# Mutations at the interface of a nanobody and a nitrite reductase subunit

The target is the small subunit of nitrite reductase [NAD(P)H] from Pseudomonadota.

Target sequence: MTEWKPICRVDDIPVLGSRRVARPQGLDVAIFRNDSGGVFALLDRCPHKGGPLSQGIVFGTHVACPMHNWTIGLCDGQAAAPDEGCTPKFAVKVEDGVVLLDAQELATVATDLTRPVAGPARRVSVA

Starting nanobody, numbered sequentially along the chain: EVQLVESGGGVVQPGGSLRLSCVASRIIVSERFMAWYRQTPGNQRDWLATILNNGRIVYADSVKGRFTVSRDNAKNTVYLQMNSLRPEDTALYYCRDYNLKYWGQGTLVTVSS

All structures and binding effects here come from computer models rather than from measurement.

## The CDR loops and the target's strands

The first mutant, K101W, replaces a CDR3 lysine that has no stable contact with the target. Predicted affinity falls, and the starting design remains the parent, the best design so far and the one on which the next mutant is built. The tryptophan mutant cannot be placed on the target with confidence, and the contacts do not explain the loss.

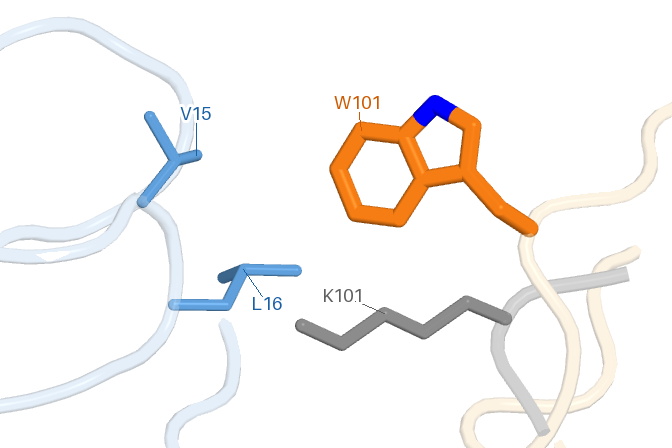
K101W is shown near target Val15 and Leu16, with the old side chain in gray, the new one in orange and target residues in blue. Only one of the repeated predictions is pictured each time, with dashes for its possible hydrogen bonds; the description keeps to bonds found in a majority of the models.

F33P+R56K alters two loops. In CDR1, Phe33 rests against target Ile57, Phe59 and Ala64, while in CDR2, Arg56 forms a salt bridge with target Asp83. The pair is computed to be unfavorable and is dropped. No reliable binding mode emerges. Lysine keeps the positive charge, whereas proline removes an aromatic ring and constrains the backbone, so F33P is chemically the likelier cause.

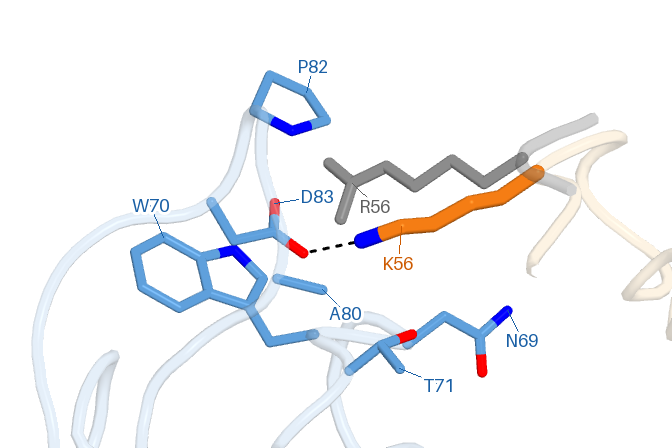
R56K is shown with target Asn69, Trp70, Thr71, Ala80, Pro82 and Asp83.

R56K+I57L combines the same change at the salt bridge with a mutation of binder Ile57, which makes no consistent target contact. Predicted affinity is essentially unchanged, and the parent is retained. Lys56 still pairs with target Asp83, Leu57 stays out of contact, and binder Tyr98 gains a hydrogen bond to the backbone of target Gly60. Lysine thus appears acceptable here, which strengthens the case against proline in the previous mutant.

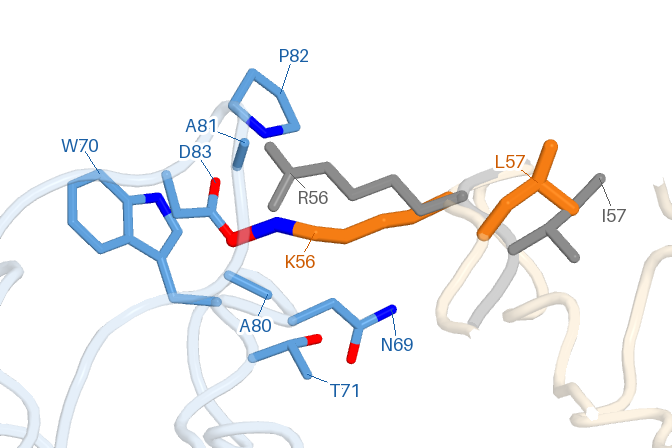
R56K+I57L is shown beside target Asn69 to Thr71 and Ala80 to Asp83.

In N53Y+Y98W, both side chains grow. The parent's Asn53 hydrogen bonds to target Asn69, and its CDR3 residue Tyr98 lies against target Leu16 and Phe59. Predicted affinity decreases sharply, so neither mutation is kept. The modelled complex is uncertain. Either larger ring might crowd the interface, but their effects cannot be separated.

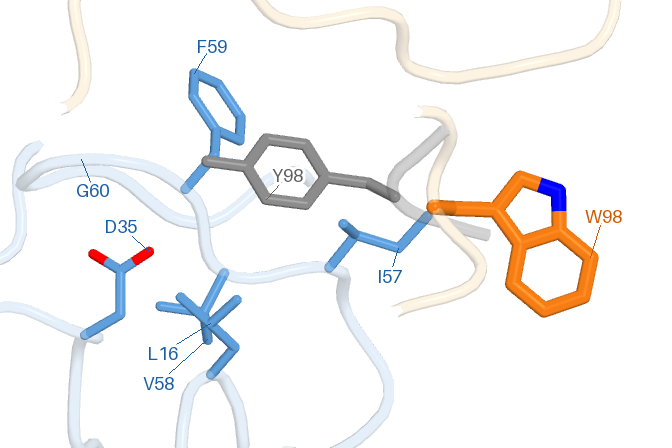
Y98W is overlaid on the parent's pose, near target Leu16, Asp35 and Ile57 to Gly60.

F33L+T50W changes two binder residues that share target Phe59: Thr50 of CDR2, and Phe33, which also meets target Ile57 and Ala64. This mutant is computed to be strongly unfavorable and is set aside. It has no dependable placement on the target. Leucine may cover less of the hydrophobic surface, and tryptophan may not fit the space that a threonine occupies.

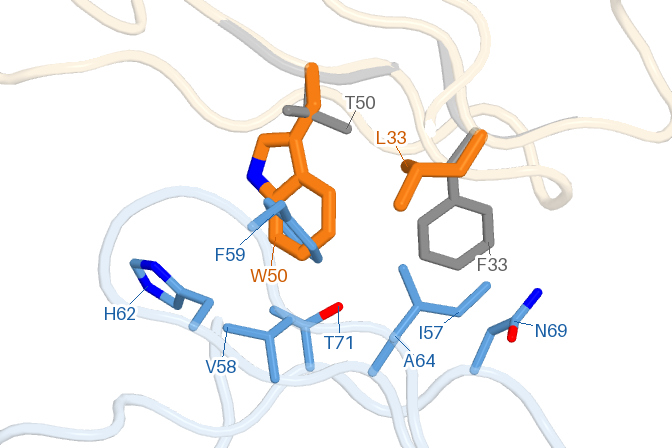
F33L+T50W is overlaid on the parent's pose, with target residues including Ile57, Phe59, His62 and Ala64.

## CDR2 and the surface from target His62 to Asp83

The single mutation V58F enlarges a CDR2 valine that touches target Phe59, His62 and Thr71. Predicted affinity rises, and this mutant becomes the parent. Phe58 keeps the valine's partners and also reaches target Ala80, in a neighboring loop. The gain belongs to this mutation alone, probably because the ring fills space between the target's strands and that loop which valine is too short to occupy.

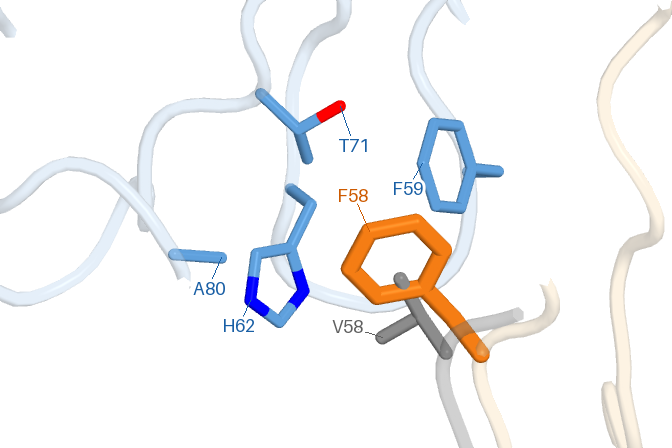
V58F is shown with target Phe59, His62, Thr71 and Ala80.

F33M+F58L exchanges two rings for nonaromatic hydrophobic side chains. In the new parent, Phe33 contacts target Ile57, Phe59, Ala64 and Asn69, and Phe58 contacts target Phe59, His62, Thr71 and Ala80. Predicted affinity falls steeply, and both phenylalanines stay. Although the mutant's geometry is unresolved, the result suggests that hydrophobicity alone is not enough at one or both sites, where a broad, rigid ring may fit better.

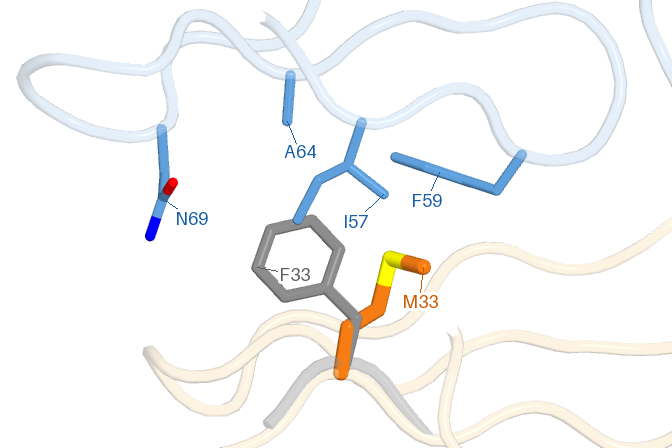
F33M is superimposed on the parent's pose, beside target Ile57, Phe59, Ala64 and Asn69.

N54E+F58S puts a negative charge at binder Asn54, which only grazes target Asn69, and a small polar residue where Phe58 spans target Phe59, His62, Thr71 and Ala80. The combination is computed to be highly unfavorable and is discarded. No trustworthy complex is obtained. Serine presumably gives up most of the surface buried by the ring, though the glutamate may add a cost of its own.

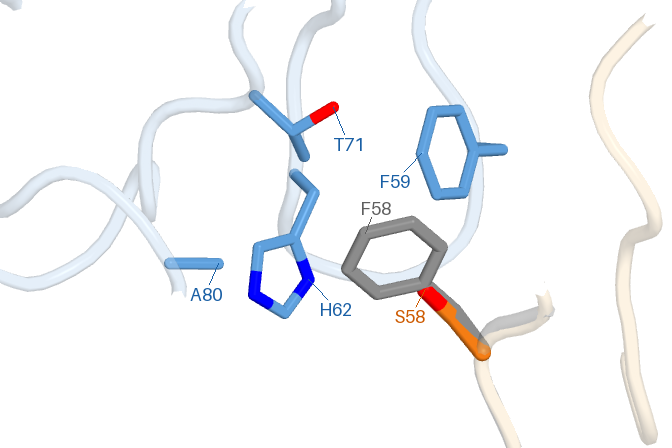
F58S is superimposed on the parent's pose, among target Phe59, His62, Thr71 and Ala80.

R56W+F58L changes both binder residues that reach target Ala80. Phe58 touches it with its ring, while Arg56 now hydrogen bonds to the backbone of target Ala80 and Ala81 as well as pairing with Asp83. There is a large decrease in predicted affinity, and the parent stands. The new contacts cannot be assigned reliably. Tryptophan cannot form a salt bridge, and leucine may fall short of the loop, so both could weaken this edge of the interface.

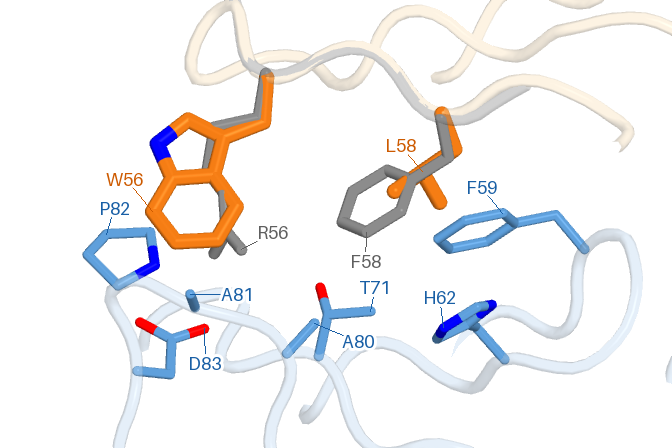
R56W+F58L is laid onto the parent's pose, with target Phe59, His62, Thr71 and Ala80 to Asp83.

With R56K+Y98N, lysine again replaces the arginine that holds target Ala80, Ala81 and Asp83, and asparagine replaces the tyrosine now lying against target Leu16, Ile57 and Phe59. Predicted affinity falls markedly, and the mutant is not pursued. Its position on the target is uncertain. Since lysine is tolerated in the starting background, loss of the CDR3 ring is the more plausible cause, although arginine has additional backbone bonds to lose in this parent.

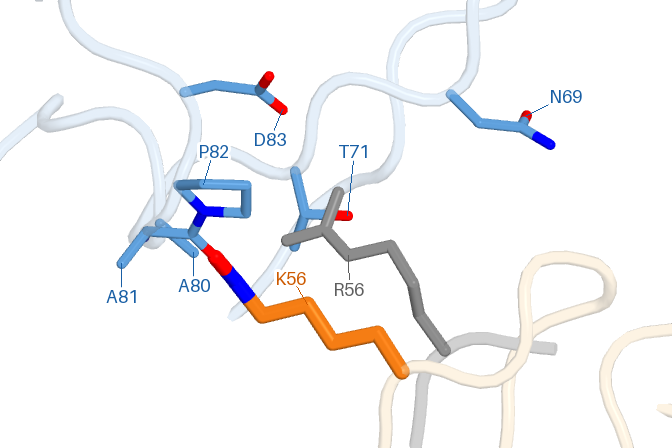
R56K is shown near target Asn69, Thr71 and Ala80 to Asp83.

## The margins near target Asn69 and Asp35

N53P+N99R mutates CDR2 Asn53, the hydrogen bond partner of target Asn69, and CDR3 Asn99, which has no persistent target contact. The pair is computed to be favorable, and both mutations join V58F in the parent. Pro53 only brushes target Asn69, and Arg99 finds no regular partner, so direct contacts do not account for the gain. Proline might stiffen CDR2 in a suitable shape, or the added positive charge might complement the target's acidic residues from a distance.

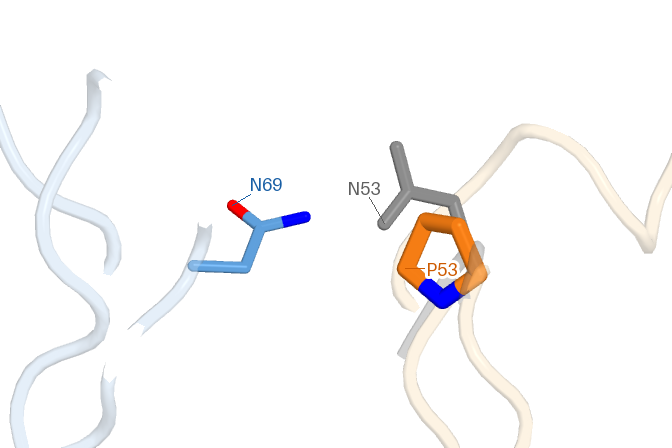
N53P is shown next to target Asn69.

L52I+R96Y changes binder Leu52, which leans on target Phe59, and CDR3 Arg96, which forms a salt bridge with target Asp35. Predicted affinity increases, and both mutations are carried forward. Ile52 still meets target Phe59, whereas Tyr96 makes only glancing contact with target Leu16. The bridge to Asp35 is gone, as is the one between binder Arg56 and target Asp83, so the contacts offer no clear reason for the improvement. Exposed salt bridges often contribute little because water solvates the separate charges well, which may be why their loss is affordable.

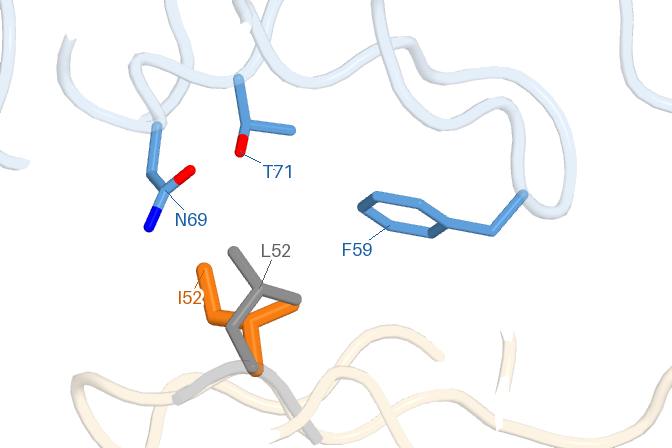
L52I is shown with target Phe59, Asn69 and Thr71.

## The hydrophobic patch of target Leu16, Ile57 and Phe59

I52V+Y98N shortens binder Ile52, in contact with target Phe59, and removes the Tyr98 ring from target Leu16, Ile57 and Phe59. Predicted affinity decreases greatly, leaving the parent in place. Val52 retains its contact. Asn98 touches target Ile57 and hydrogen bonds to the backbone of target Val58, but no longer reaches Leu16 or Phe59. The new polar bond seems a poor exchange for hydrophobic coverage, in keeping with the earlier mutant containing Y98N.

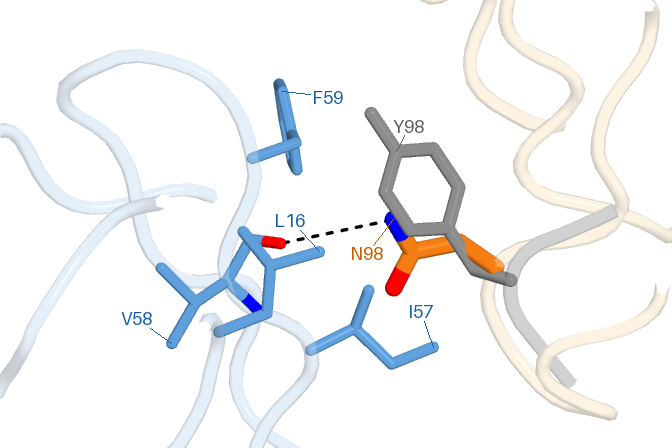
Y98N is shown with target Leu16, Ile57, Val58 and Phe59.

In F33L+R56V, aliphatic residues replace binder Phe33, which covers target Ile57, Phe59, Ala64 and Asn69, and binder Arg56, which in this parent hydrogen bonds to the backbone of target Ala81. The change is computed to be unfavorable and is not adopted. Leu33 holds only target Ile57 and Phe59, Val56 merely skims target Ala81 and Pro82, and binder Ile52 loses its contact with Phe59. Both replacements appear too short to maintain the parent's footprint.

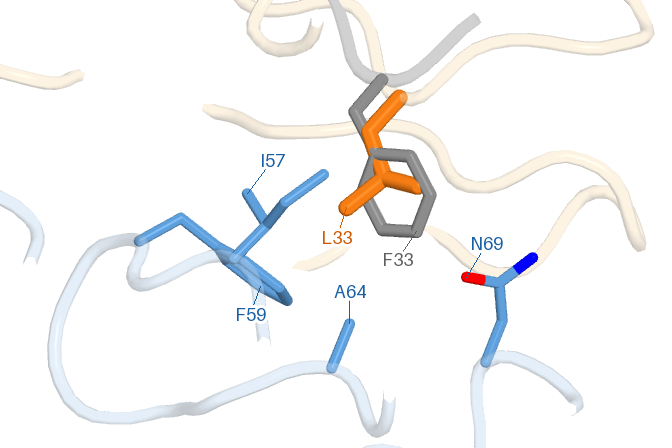
F33L is shown against target Ile57, Phe59, Ala64 and Asn69.

F33I+Y98V introduces β-branched residues in place of two binder rings that share target Ile57 and Phe59, with Phe33 extending to target Ala64 and Asn69, and Tyr98 to target Leu16. Predicted affinity falls far below that of the parent, which is kept. The model settles on no convincing arrangement. These compact side chains probably cannot spread over the patch as the rings do.

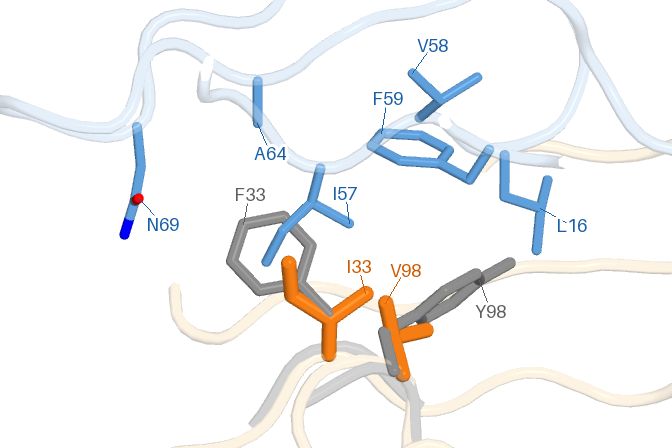
F33I+Y98V is laid onto the parent's pose, near target Leu16, Ile57 to Phe59, Ala64 and Asn69.

F33S+R56V places serine where Phe33 meets target Ile57, Phe59, Ala64 and Asn69, and again removes the arginine bonded to target Ala81. Computed to be very unfavorable, the mutant is rejected. Ser33 scarcely reaches target Ile57 and Val56 has no lasting contact, although framework Trp47 gains contact with target Phe59. Because F33L+R56V has the same parent and the same valine, the larger loss here points to position 33, where leucine likely preserves nonpolar packing that serine cannot.

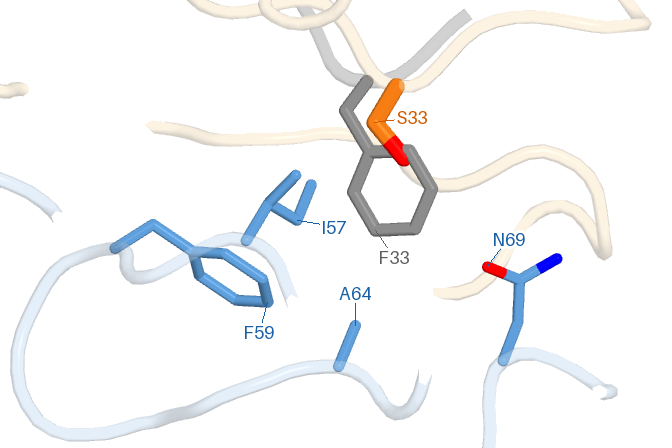
F33S is shown with target Ile57, Phe59, Ala64 and Asn69.

N54D+Y98F adds a charge at binder Asn54, now without a stable target contact, and removes the hydroxyl from Tyr98, which sits on target Leu16, Ile57 and Phe59. Predicted affinity rises, making this the new parent. Phe98 keeps the same partners, and Asp54 remains out of contact. Binder Arg56 recovers its salt bridge with target Asp83 and its hydrogen bond to the Ala80 backbone, and it also rests against Pro82. The hydroxyl appears dispensable. Phenylalanine may suit the nonpolar patch better, or Asp54 may help orient Arg56, but neither mutation is tested alone.

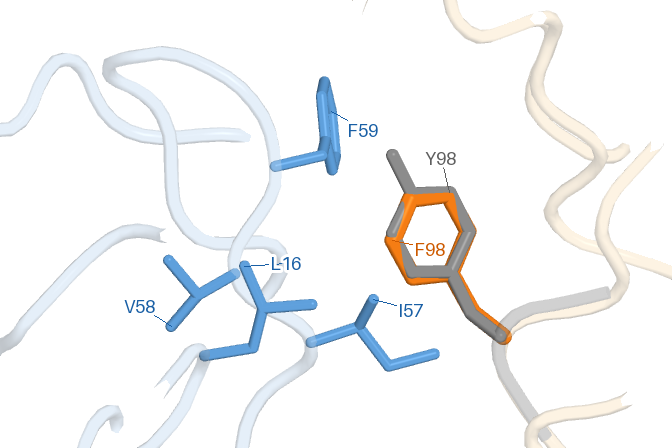
Y98F is shown beside target Leu16, Ile57, Val58 and Phe59.

I52L+F58V restores two starting residues in CDR2, where Ile52 touches target Phe59, and Phe58 touches target Phe59, His62, Thr71 and Ala80. Predicted affinity decreases, so the reversions are not kept. Leu52 shifts to target Asn69, Val58 retains only target Phe59 and His62, and binder Arg56 loses its backbone hydrogen bonds and its contact with target Pro82. This agrees with the gain from V58F alone and suggests that the ring may also help seat the nearby arginine.

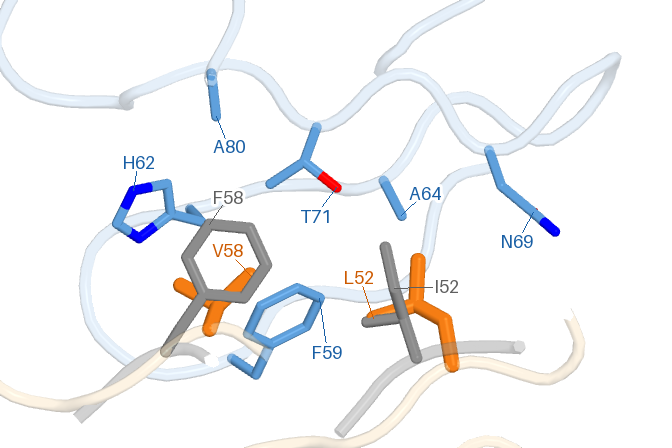
I52L+F58V is shown with target Phe59, His62, Ala64, Asn69, Thr71 and Ala80.

F33W+F98I enlarges the binder ring on target Ile57, Phe59, Ala64 and Asn69, and removes the one on target Leu16, Ile57 and Phe59. The exchange is computed to be strongly unfavorable, and the parent is unchanged. Trp33 loses target Ala64 and Ile98 loses target Leu16, while binder Arg99 picks up a contact with target Ile57. Extra bulk at one site evidently does not make up for less at the other, and tryptophan may itself fit less closely.

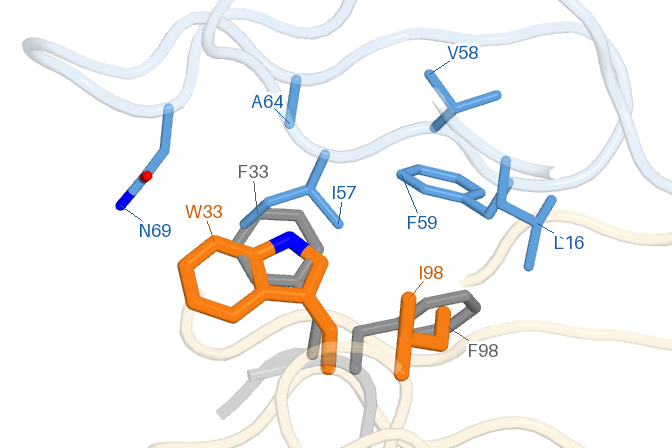
F33W+F98I is shown with target Leu16, Ile57 to Phe59, Ala64 and Asn69.

## The interface as a whole

The best design overall carries L52I+N53P+N54D+V58F+R96Y+Y98F+N99R. Its predicted affinity is far higher than that of the starting nanobody, and its interface is modelled with confidence.

Final sequence: EVQLVESGGGVVQPGGSLRLSCVASRIIVSERFMAWYRQTPGNQRDWLATIIPDGRIFYADSVKGRFTVSRDNAKNTVYLQMNSLRPEDTALYYCYDFRLKYWGQGTLVTVSS

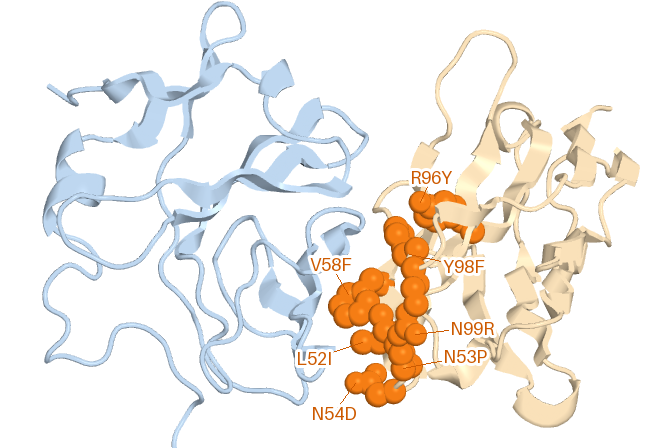
The final complex is shown with the target in pale blue, the binder in pale orange and side chains that differ from the start as orange spheres.

The predictions favor a binder that surrounds target Phe59 with aromatic rings. Binder Phe33 extends this contact to target Ile57, Ala64 and Asn69; binder Phe58 to target His62, Thr71 and Ala80; and binder Phe98 to target Leu16 and Ile57. Tyrosine also serves at position 98. The evidence is most direct for position 58, since positions 33 and 98 change only alongside other mutations. Binder Trp47, Thr50 and Ile52 complete the packing around Phe59.

At the edges, the models favor a long, positively charged side chain at binder position 56, where arginine can engage both target Asp83 and the backbone of Ala80 and Ala81. Framework Tyr37 supplies a hydrogen bond to target Asp35, whereas the polar contacts of the original Asn53 and Arg96 appear expendable.

The changes to avoid, according to the predictions, are small, polar or aliphatic replacements for the rings at binder positions 33, 58 and 98, and uncharged residues at 56. Size alone is no remedy, since every mutant that introduces a tryptophan is computed to be unfavorable.